Mutational analysis of a minibinder against a competence protein

The target is a competence protein from a Crocinitomicaceae bacterium.

Target sequence: MEKIISEIAQILKDKHLTVSTAESFTSGAVASALTSIPGASEYFKGGIIAYSEEIKCDLLGVSSKTIDEKGAVHVSTAIEMAQCASKLMSSDFALATTGLAGPGGGTPEIPVGTVHLAIFGPGYINSYTKIIKGSREEVVEKATVLLITRFKNILSNWIE

Starting binder sequence: QREYEATVETPLYRVTARATPDYVYVYVVDLESDERTLFRFTRKKDGSLVLTDLTPSGRVYEVRLRLPEEMEEALRRAIEEVEELARQ

Structure prediction before any mutation:
Amino acid sequence: MEKIISEIAQILKDKHLTVSTAESFTSGAVASALTSIPGASEYFKGGIIAYSEEIKCDLLGVSSKTIDEKGAVHVSTAIEMAQCASKLMSSDFALATTGLAGPGGGTPEIPVGTVHLAIFGPGYINSYTKIIKGSREEVVEKATVLLITRFKNILSNWIE
Amino acid sequence: QREYEATVETPLYRVTARATPDYVYVYVVDLESDERTLFRFTRKKDGSLVLTDLTPSGRVYEVRLRLPEEMEEALRRAIEEVEELARQ
Repeated sequence: MEKIISEIAQILKDKHLTVSTAESFTSGAVASALTSIPGASEYFKGGIIAYSEEIKCDLLGVSSKTIDEKGAVHVSTAIEMAQCASKLMSSDFALATTGLAGPGGGTPEIPVGTVHLAIFGPGYINSYTKIIKGSREEVVEKATVLLITRFKNILSNWIE
Repeated sequence: QREYEATVETPLYRVTARATPDYVYVYVVDLESDERTLFRFTRKKDGSLVLTDLTPSGRVYEVRLRLPEEMEEALRRAIEEVEELARQ
């Protein structure tokens, strides 16, 4: 993880790019990972832990229509969270998480371990949905690693 | 009415391009992982397309794509098809 974060930081600093976060079930773990090395203030703008639907809508700016029609645990919600975070914090990139870490709260339609990950950046939006098996802590950790790894891949392959 | 759409599918990717007056949107689905990416190409006055955006920080970036060959070819074909439709 620390090597991946150092690579992300180097690309962002070299290109004068910034990143923010909008997190639900990961509870700040993505922001904590991104800021785990010295000098993170050069690229990290800030993050919002939007744990309730009210905060997603009223503070972050996710459409109430999206929440009403799709719910908080949906790929469309993750995408809007990332877009809203970028706008709110004036960052070039934003990473977002929403999902169900468990152990309870699942349904057949949205089983425990469902995660939606989004990356917003210049000229694009990336999203990924997965059902992660494990304890609540394992779901949070694995989702964090997955999102950070995908962000590094995007930066390495698509941003010059 | 003034939007055009073209889809190209390969063994690994499904790529849909949608042309509007100012932008060409390209939606890529990785068929193995279900990873999804939306690119927004901006139309320049000379008619060319660039992957450039004005971000909330006020910066303008040109994104240079280094894509797998199969994906790059599918994107190029989808864009060519939708632009041909838009010229009719």

All structures here are computed, and every statement about binding is a prediction drawn from them, not a measurement.

Design 1. The starting binder, which serves as the first baseline, is mutated from T to G at position 52, in strand 5. T52 has no persistent contact with the target. Following this mutation, predicted binding is essentially unaltered. G52 only grazes target P122 and G123, and binder T55 no longer rests against target D92. The threonine side chain apparently contributes little to the interface. The mutation is not kept.

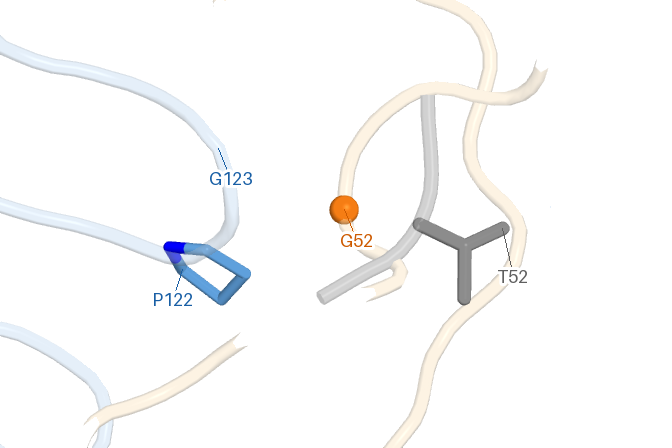
T to G at binder position 52 beside target P122 and G123, with the old side chain in gray, the new residue in orange and target residues in blue. Throughout, dashed lines are the polar contacts of just the one model drawn; the discussion ignores those that don't recur across predictions.

Design 2. The mutation is R to N at position 36, in strand 4, where the binder's main chain hydrogen bonds to that of target S127. For the N36 variant, predicted affinity stays about level with the baseline. The same hydrogen bond forms with asparagine. Because it uses only backbone atoms, it probably does not depend on the length or charge of the side chain. R36 is retained.

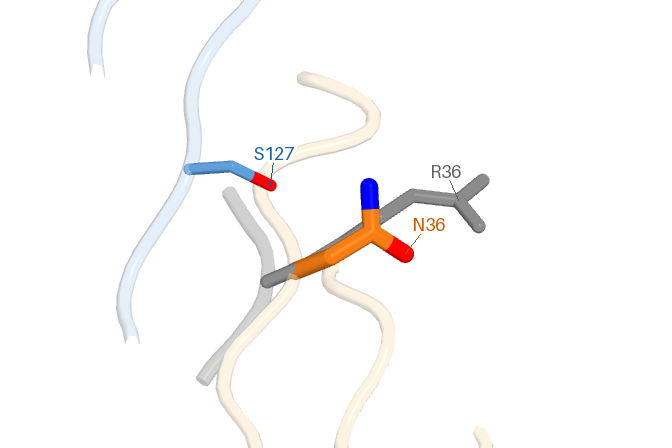
R to N at binder position 36, with target S127.

Design 3. Three mutations are combined: F to M at position 39 and R to I at position 40, both in strand 4, and Y to R at position 61, in strand 6. In the baseline, F39 lies against target Y124, R40 shares a backbone hydrogen bond with target G123, and Y61 contacts target L17. The predicted outcome is a gain in binding. M39 and I40 preserve the contacts of their predecessors, while R61 forms a salt bridge with target D92 and lies against target P122. Elsewhere in the binder, R59 also pairs with D92 as T55 loses its hydrogen bond to it, T52 gains a backbone hydrogen bond to G123, and L65 reaches Y124. Positive charge beside the acidic D92 is a plausible benefit, but the gain cannot be assigned to any one mutation. This design becomes the baseline.

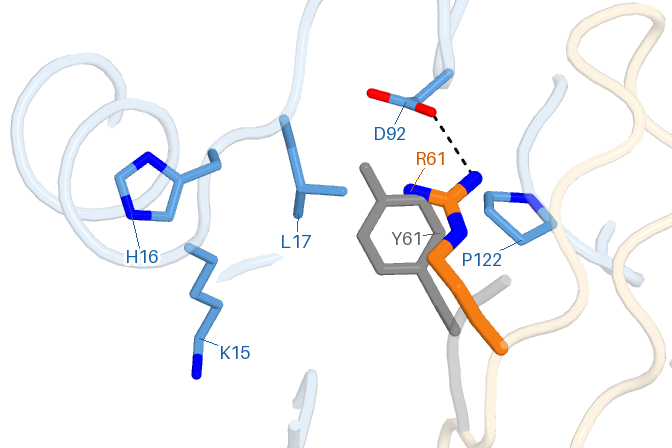
Y to R at binder position 61, with target K15, H16, L17, D92 and P122.

Design 4. The mutation is S to R at position 33, a loop residue that makes only marginal contact with target Y128. With arginine swapped in, the binder is predicted to be much weaker than the baseline. R33 sits close to target R150, and repulsion between the two positive charges is a likely cause. The binder also loses the salt bridge from R59 to target D92 and the contacts of L51 with target W158 and L65 with target N157. S33 stays in place.

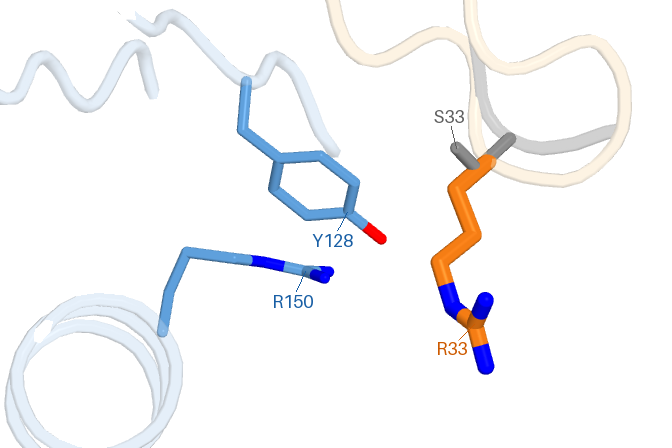
S to R at binder position 33, with target Y128 and R150.

Design 5. The mutation is L to R at position 65, in the loop after strand 6. L65 nestles among target Y124, N157 and W158. Following this mutation, modelled binding is sharply reduced. Of those partners, R65 keeps only W158. Binder L54 picks up target F120 and G123, but binder E35, M39 and L51 lose their respective contacts with target Y128, Y124 and W158. A long, charged side chain probably fits poorly between aromatic residues that accommodate a compact, nonpolar leucine. The baseline is unchanged.

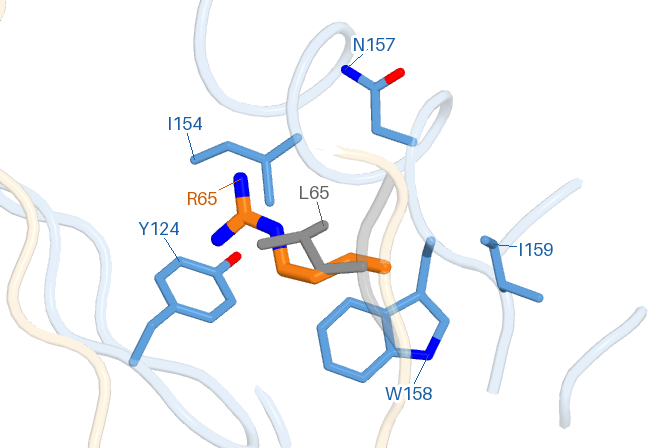
L to R at binder position 65, with target Y124, I154, N157, W158 and I159.

Design 6. The mutations are M back to F at position 39, D to Y at position 53 in strand 5, and L to M at position 65. In the baseline, M39 contacts target Y124, D53 contacts target P122, and L65 contacts target Y124, N157 and W158. For this variant, predicted affinity falls relative to the baseline. F39 still meets Y124, and Y53 keeps P122 while adding packing and a hydrogen bond with target D92. M65 holds the two aromatic residues but not N157. Binder P56 gains target S91, whereas binder L51, T52 and T55 lose their respective links to target W158, G123 and P122. A looser fit around W158 may contribute, although the effects of the three mutations cannot be separated. None is carried forward.

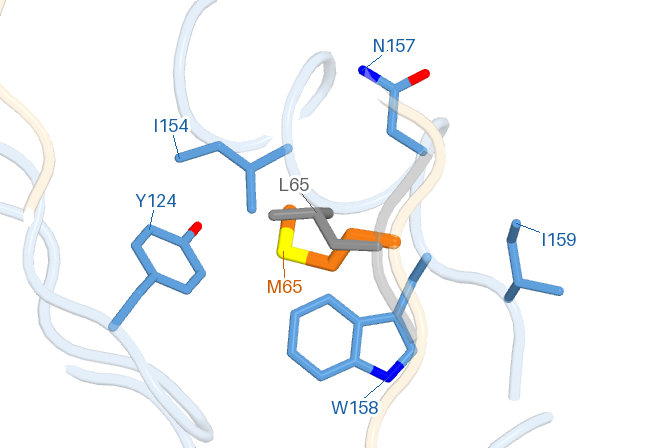
L to M at binder position 65, with target Y124, I154, N157, W158 and I159.

Design 7. The mutation is M to H at position 39, where the methionine rests on target Y124. The computed outcome is a large loss of binding. H39 still touches Y124, and binder L54 gains target F120, but the neighboring binder I40 loses its backbone hydrogen bond to target G123, and binder L51 parts from target W158. A polar ring may sit less comfortably here than a nonpolar side chain and so disturb the adjacent strand pairing. M39 is retained.

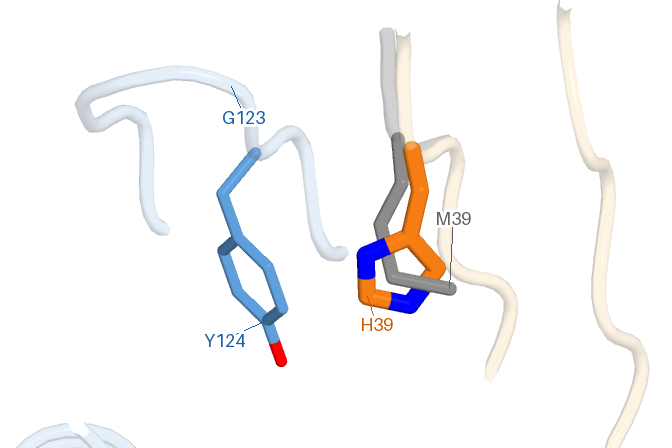
M to H at binder position 39, with target G123 and Y124.

Design 8. The mutations are M to Q at position 39, I to Q at position 40, and R back to Y at position 61. In the baseline, M39 contacts target Y124, I40 bonds through its backbone to target G123, and R61 contacts target P122 and forms a salt bridge with target D92. With all three swapped in, the binder is expected to be far weaker. The glutamines preserve the Y124 and G123 contacts, and Y61 keeps P122 but offers D92 a neutral hydrogen bond in place of the salt bridge. Binder L54 gains target F120, G123 and Y124, while binder D53 and T55 leave P122 and binder L65 leaves target N157. Added polarity in strand 4 and lost charge at position 61 are both possible causes, and neither is isolated. The baseline stands.

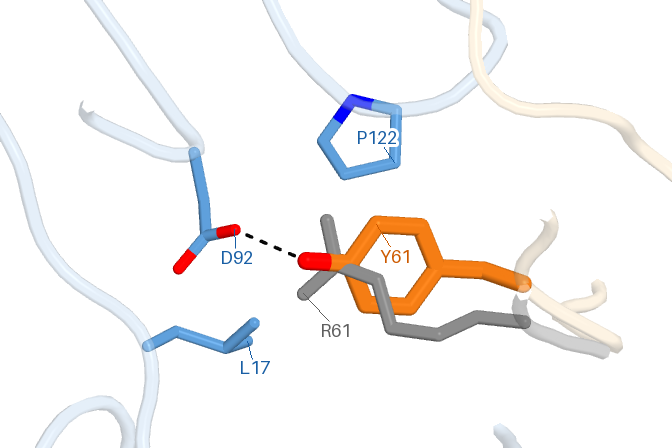
R to Y at binder position 61, with target L17, D92 and P122.

Design 9. The mutation is L to Q at position 65, whose leucine is flanked by target Y124, N157 and W158. Following this mutation, predicted binding is greatly reduced. Q65 stays against Y124 and N157, but both it and binder L51 lose contact with W158. Glutamine is uncharged and close to leucine in size, which suggests that polarity, even without charge, is unwelcome in this aromatic patch. L65 is retained.

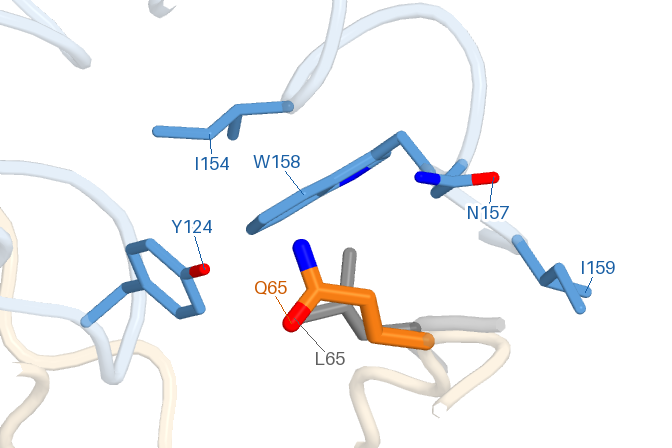
L to Q at binder position 65, with target Y124, I154, N157, W158 and I159.

Design 10. The mutation is V to G at position 63, in strand 6, where the valine leans on target W158. For the G63 variant, modelled affinity rises above that of the baseline. Glycine gives up the W158 contact and only brushes target E160, and binder T55 loses target P122. These contacts do not explain the gain. One possibility is that removing a branched side chain lets the following loop settle more easily against the target's C-terminus. This design becomes the baseline.

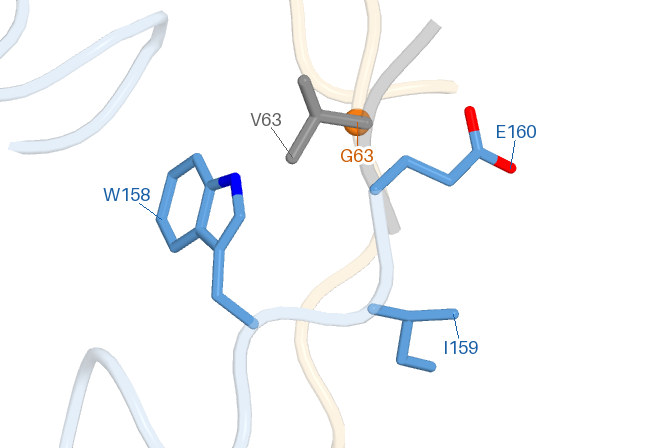
V to G at binder position 63, with target W158, I159 and E160.

Design 11. The mutation is S to T at position 33, the loop position at the fringe of target Y128. The predicted outcome is a gain in binding. T33 touches Y128 just as lightly, and no other contact changes, so the cause is not evident. Unlike the arginine of design 4, threonine is small and brings no positive charge toward target R150, although that alone does not explain its advantage over serine. This design becomes the baseline.

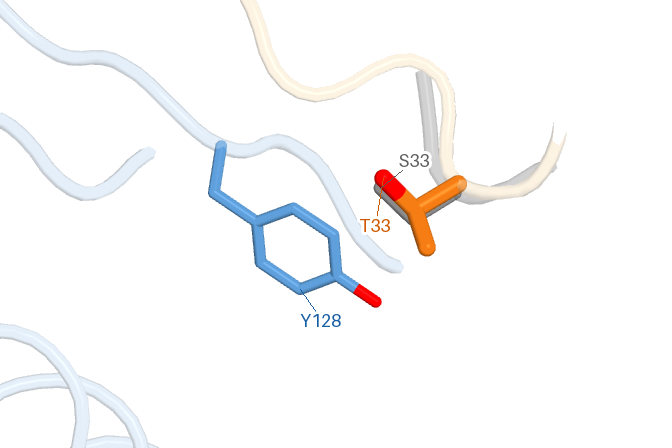
S to T at binder position 33, with target Y128.

Design 12. The mutation is L to F at position 65, where leucine again contacts target Y124, N157 and W158. With phenylalanine swapped in, the binder is predicted to be much weaker. F65 keeps all of these partners and adds target I154. Binder S57 gains target S90 and binder R59 pairs with target D92, while binder R61 loses a hydrogen bond that it makes to the backbone of target S91 in the baseline. The added contacts do not account for the decline, but the larger, rigid ring may crowd the site and shift the binder. Nonpolar character alone appears insufficient here, and L65 is retained.

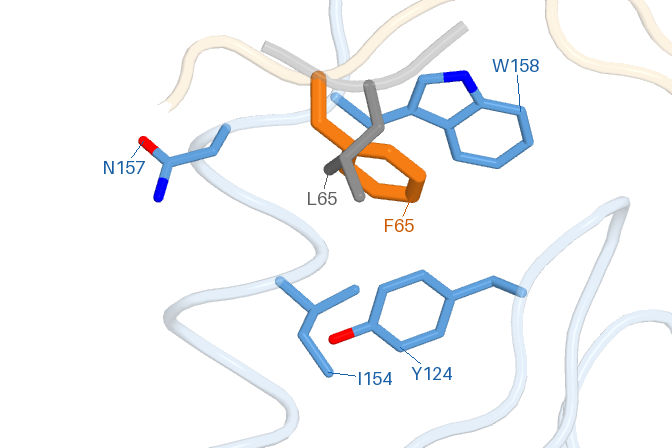
L to F at binder position 65, with target Y124, I154, N157 and W158.

Design 13. The mutations are T to R at position 33, R to Q at position 36, and R to Y at loop position 64. In the baseline, T33 skims target Y128 and R36 bonds through its backbone to target S127. R64 shares a backbone hydrogen bond with target I159, lies along I159 and E160, and forms a salt bridge with E160. Following these mutations, computed binding is strongly reduced. R33 presses on Y128 but again approaches target R150, Q36 keeps the S127 bond, and Y64 keeps only the backbone bond to I159. Binder D34 and T52 gain backbone bonds to target T129 and G123, respectively, while binder E35 loses packing with target N126 and binder R61 leaves target S91 and P122. Design 4 makes repulsion at position 33 a likely contributor, and the missing salt bridge may add to it. All three mutations are discarded.

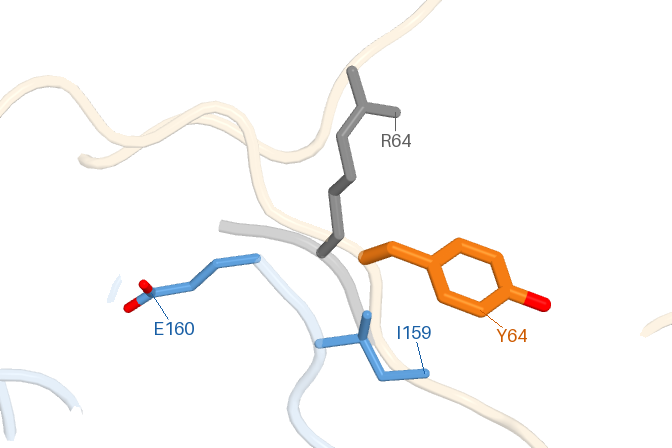
R to Y at binder position 64, with target I159 and E160.

Design 14. The mutation is R to H at position 61. In the current baseline, R61 hydrogen bonds to the backbone of target S91 and lies against target P122. For the H61 variant, predicted affinity falls steeply. Histidine keeps P122 but not the S91 bond, and binder I40 loses packing with target G123. Binder T52 gains a backbone bond to G123, and binder T55 gains target D92 and F120, without compensating. Shorter and mostly neutral, histidine probably lacks the reach and charge that suit arginine to S91 and the acidic D92 beside it. R61 is retained.

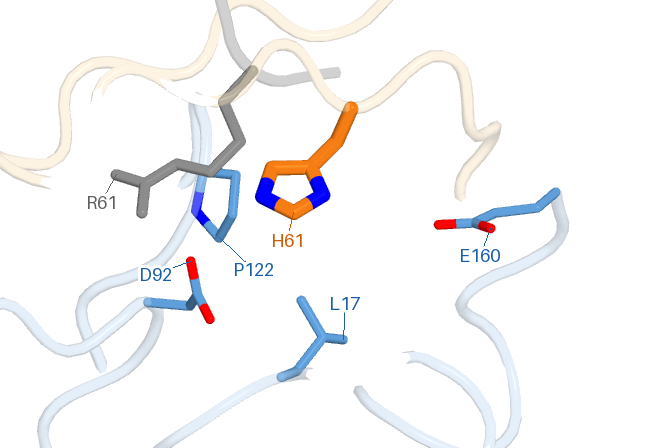
R to H at binder position 61, with target L17, D92, P122 and E160 and the old binder superimposed on the new pose.

Design 15. The mutation is R to F at position 64, where arginine engages target I159 through backbone and packing contacts and target E160 through packing and a salt bridge. The modelled outcome is a large loss of binding. Like the tyrosine of design 13, F64 retains only the backbone hydrogen bond to I159. Binder L51 loses target G123 as binder T52 bonds to it, and binder R61 exchanges target S91 for L17. As the only mutation here, F64 suggests that an aromatic ring cannot replace a long, positive side chain next to the target's acidic C-terminal residue. The baseline is unchanged.

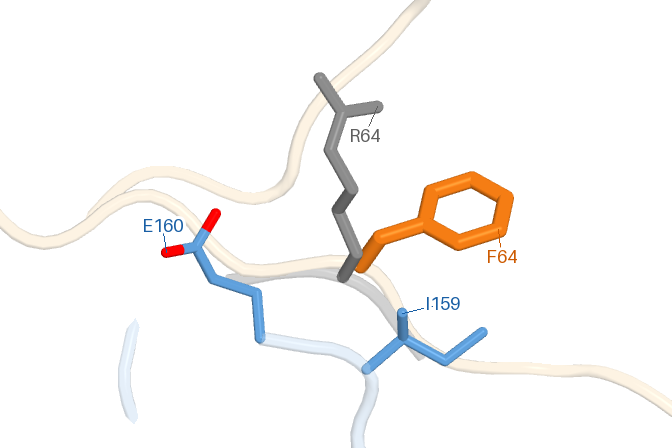
R to F at binder position 64, with target I159 and E160.

Design 16. The mutation is R to Q at loop position 66. R66 shares a backbone hydrogen bond with target N157 and rests against N157 and I159. With glutamine swapped in, the binder is expected to be far weaker than the baseline. Q66 preserves all of these contacts, so they do not explain the loss. Farther away, binder E35 gains packing with target R150, while binder I40 loses packing with target G123 and binder R61 loses its bond to target S91. Arginine's length or charge may help to position the binder, but this remains conjecture. R66 is retained.

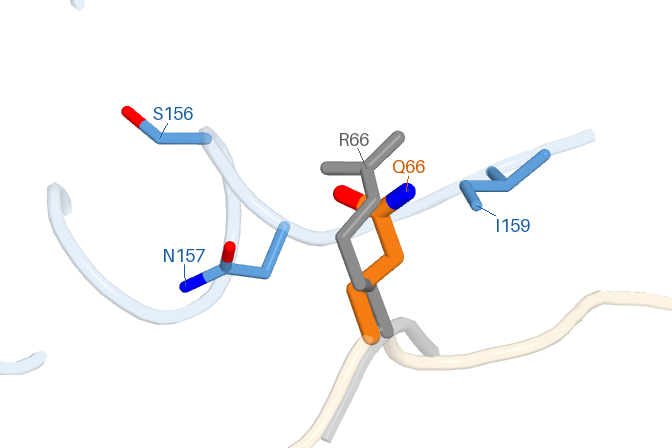
R to Q at binder position 66, with target S156, N157 and I159.

The best design overall is design 11, which is predicted to bind far better than the starting binder and has a confidently modelled interface. It carries S to T at position 33, F to M at position 39, R to I at position 40, Y to R at position 61 and V to G at position 63.

Final binder sequence: QREYEATVETPLYRVTARATPDYVYVYVVDLETDERTLMIFTRKKDGSLVLTDLTPSGRVREGRLRLPEEMEEALRRAIEEVEELARQ

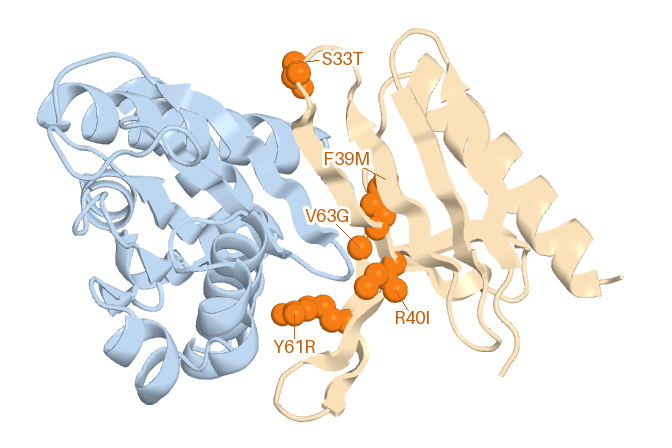
The final complex, with the target in pale blue, the binder in pale orange and the side chains that differ from the start as orange spheres.

The predictions favor a binder that pairs a strand with target residues 123 to 127. Binder positions 36, 38 and 40 supply backbone hydrogen bonds to target S127, I125 and G123, and position 36 tolerates asparagine as well as arginine. Binder E35 and T37 hydrogen bond to target N126, and E35 forms a salt bridge with target R150, although neither position is varied here. Binder L51 and D53 cover the neighboring target P122 and G123.

Around target Y124 and W158, the predictions favor nonpolar side chains of moderate size: methionine at binder position 39 and leucine at 65, supported by L51. Histidine at 39 is disfavored, as are charged, polar or bulkier residues at 65. Arginine is preferred at binder position 61, near target S91 and D92, at 64, opposite target E160, and at 66, along target N157 and I159. Glycine is favored over valine at binder position 63, and threonine over serine at 33, for reasons the contacts leave open. The main features to avoid are positive charge at binder position 33 near target R150, polar groups in the aromatic patch, and loss of the arginines at 61, 64 and 66, even when the replacement preserves the backbone bonds.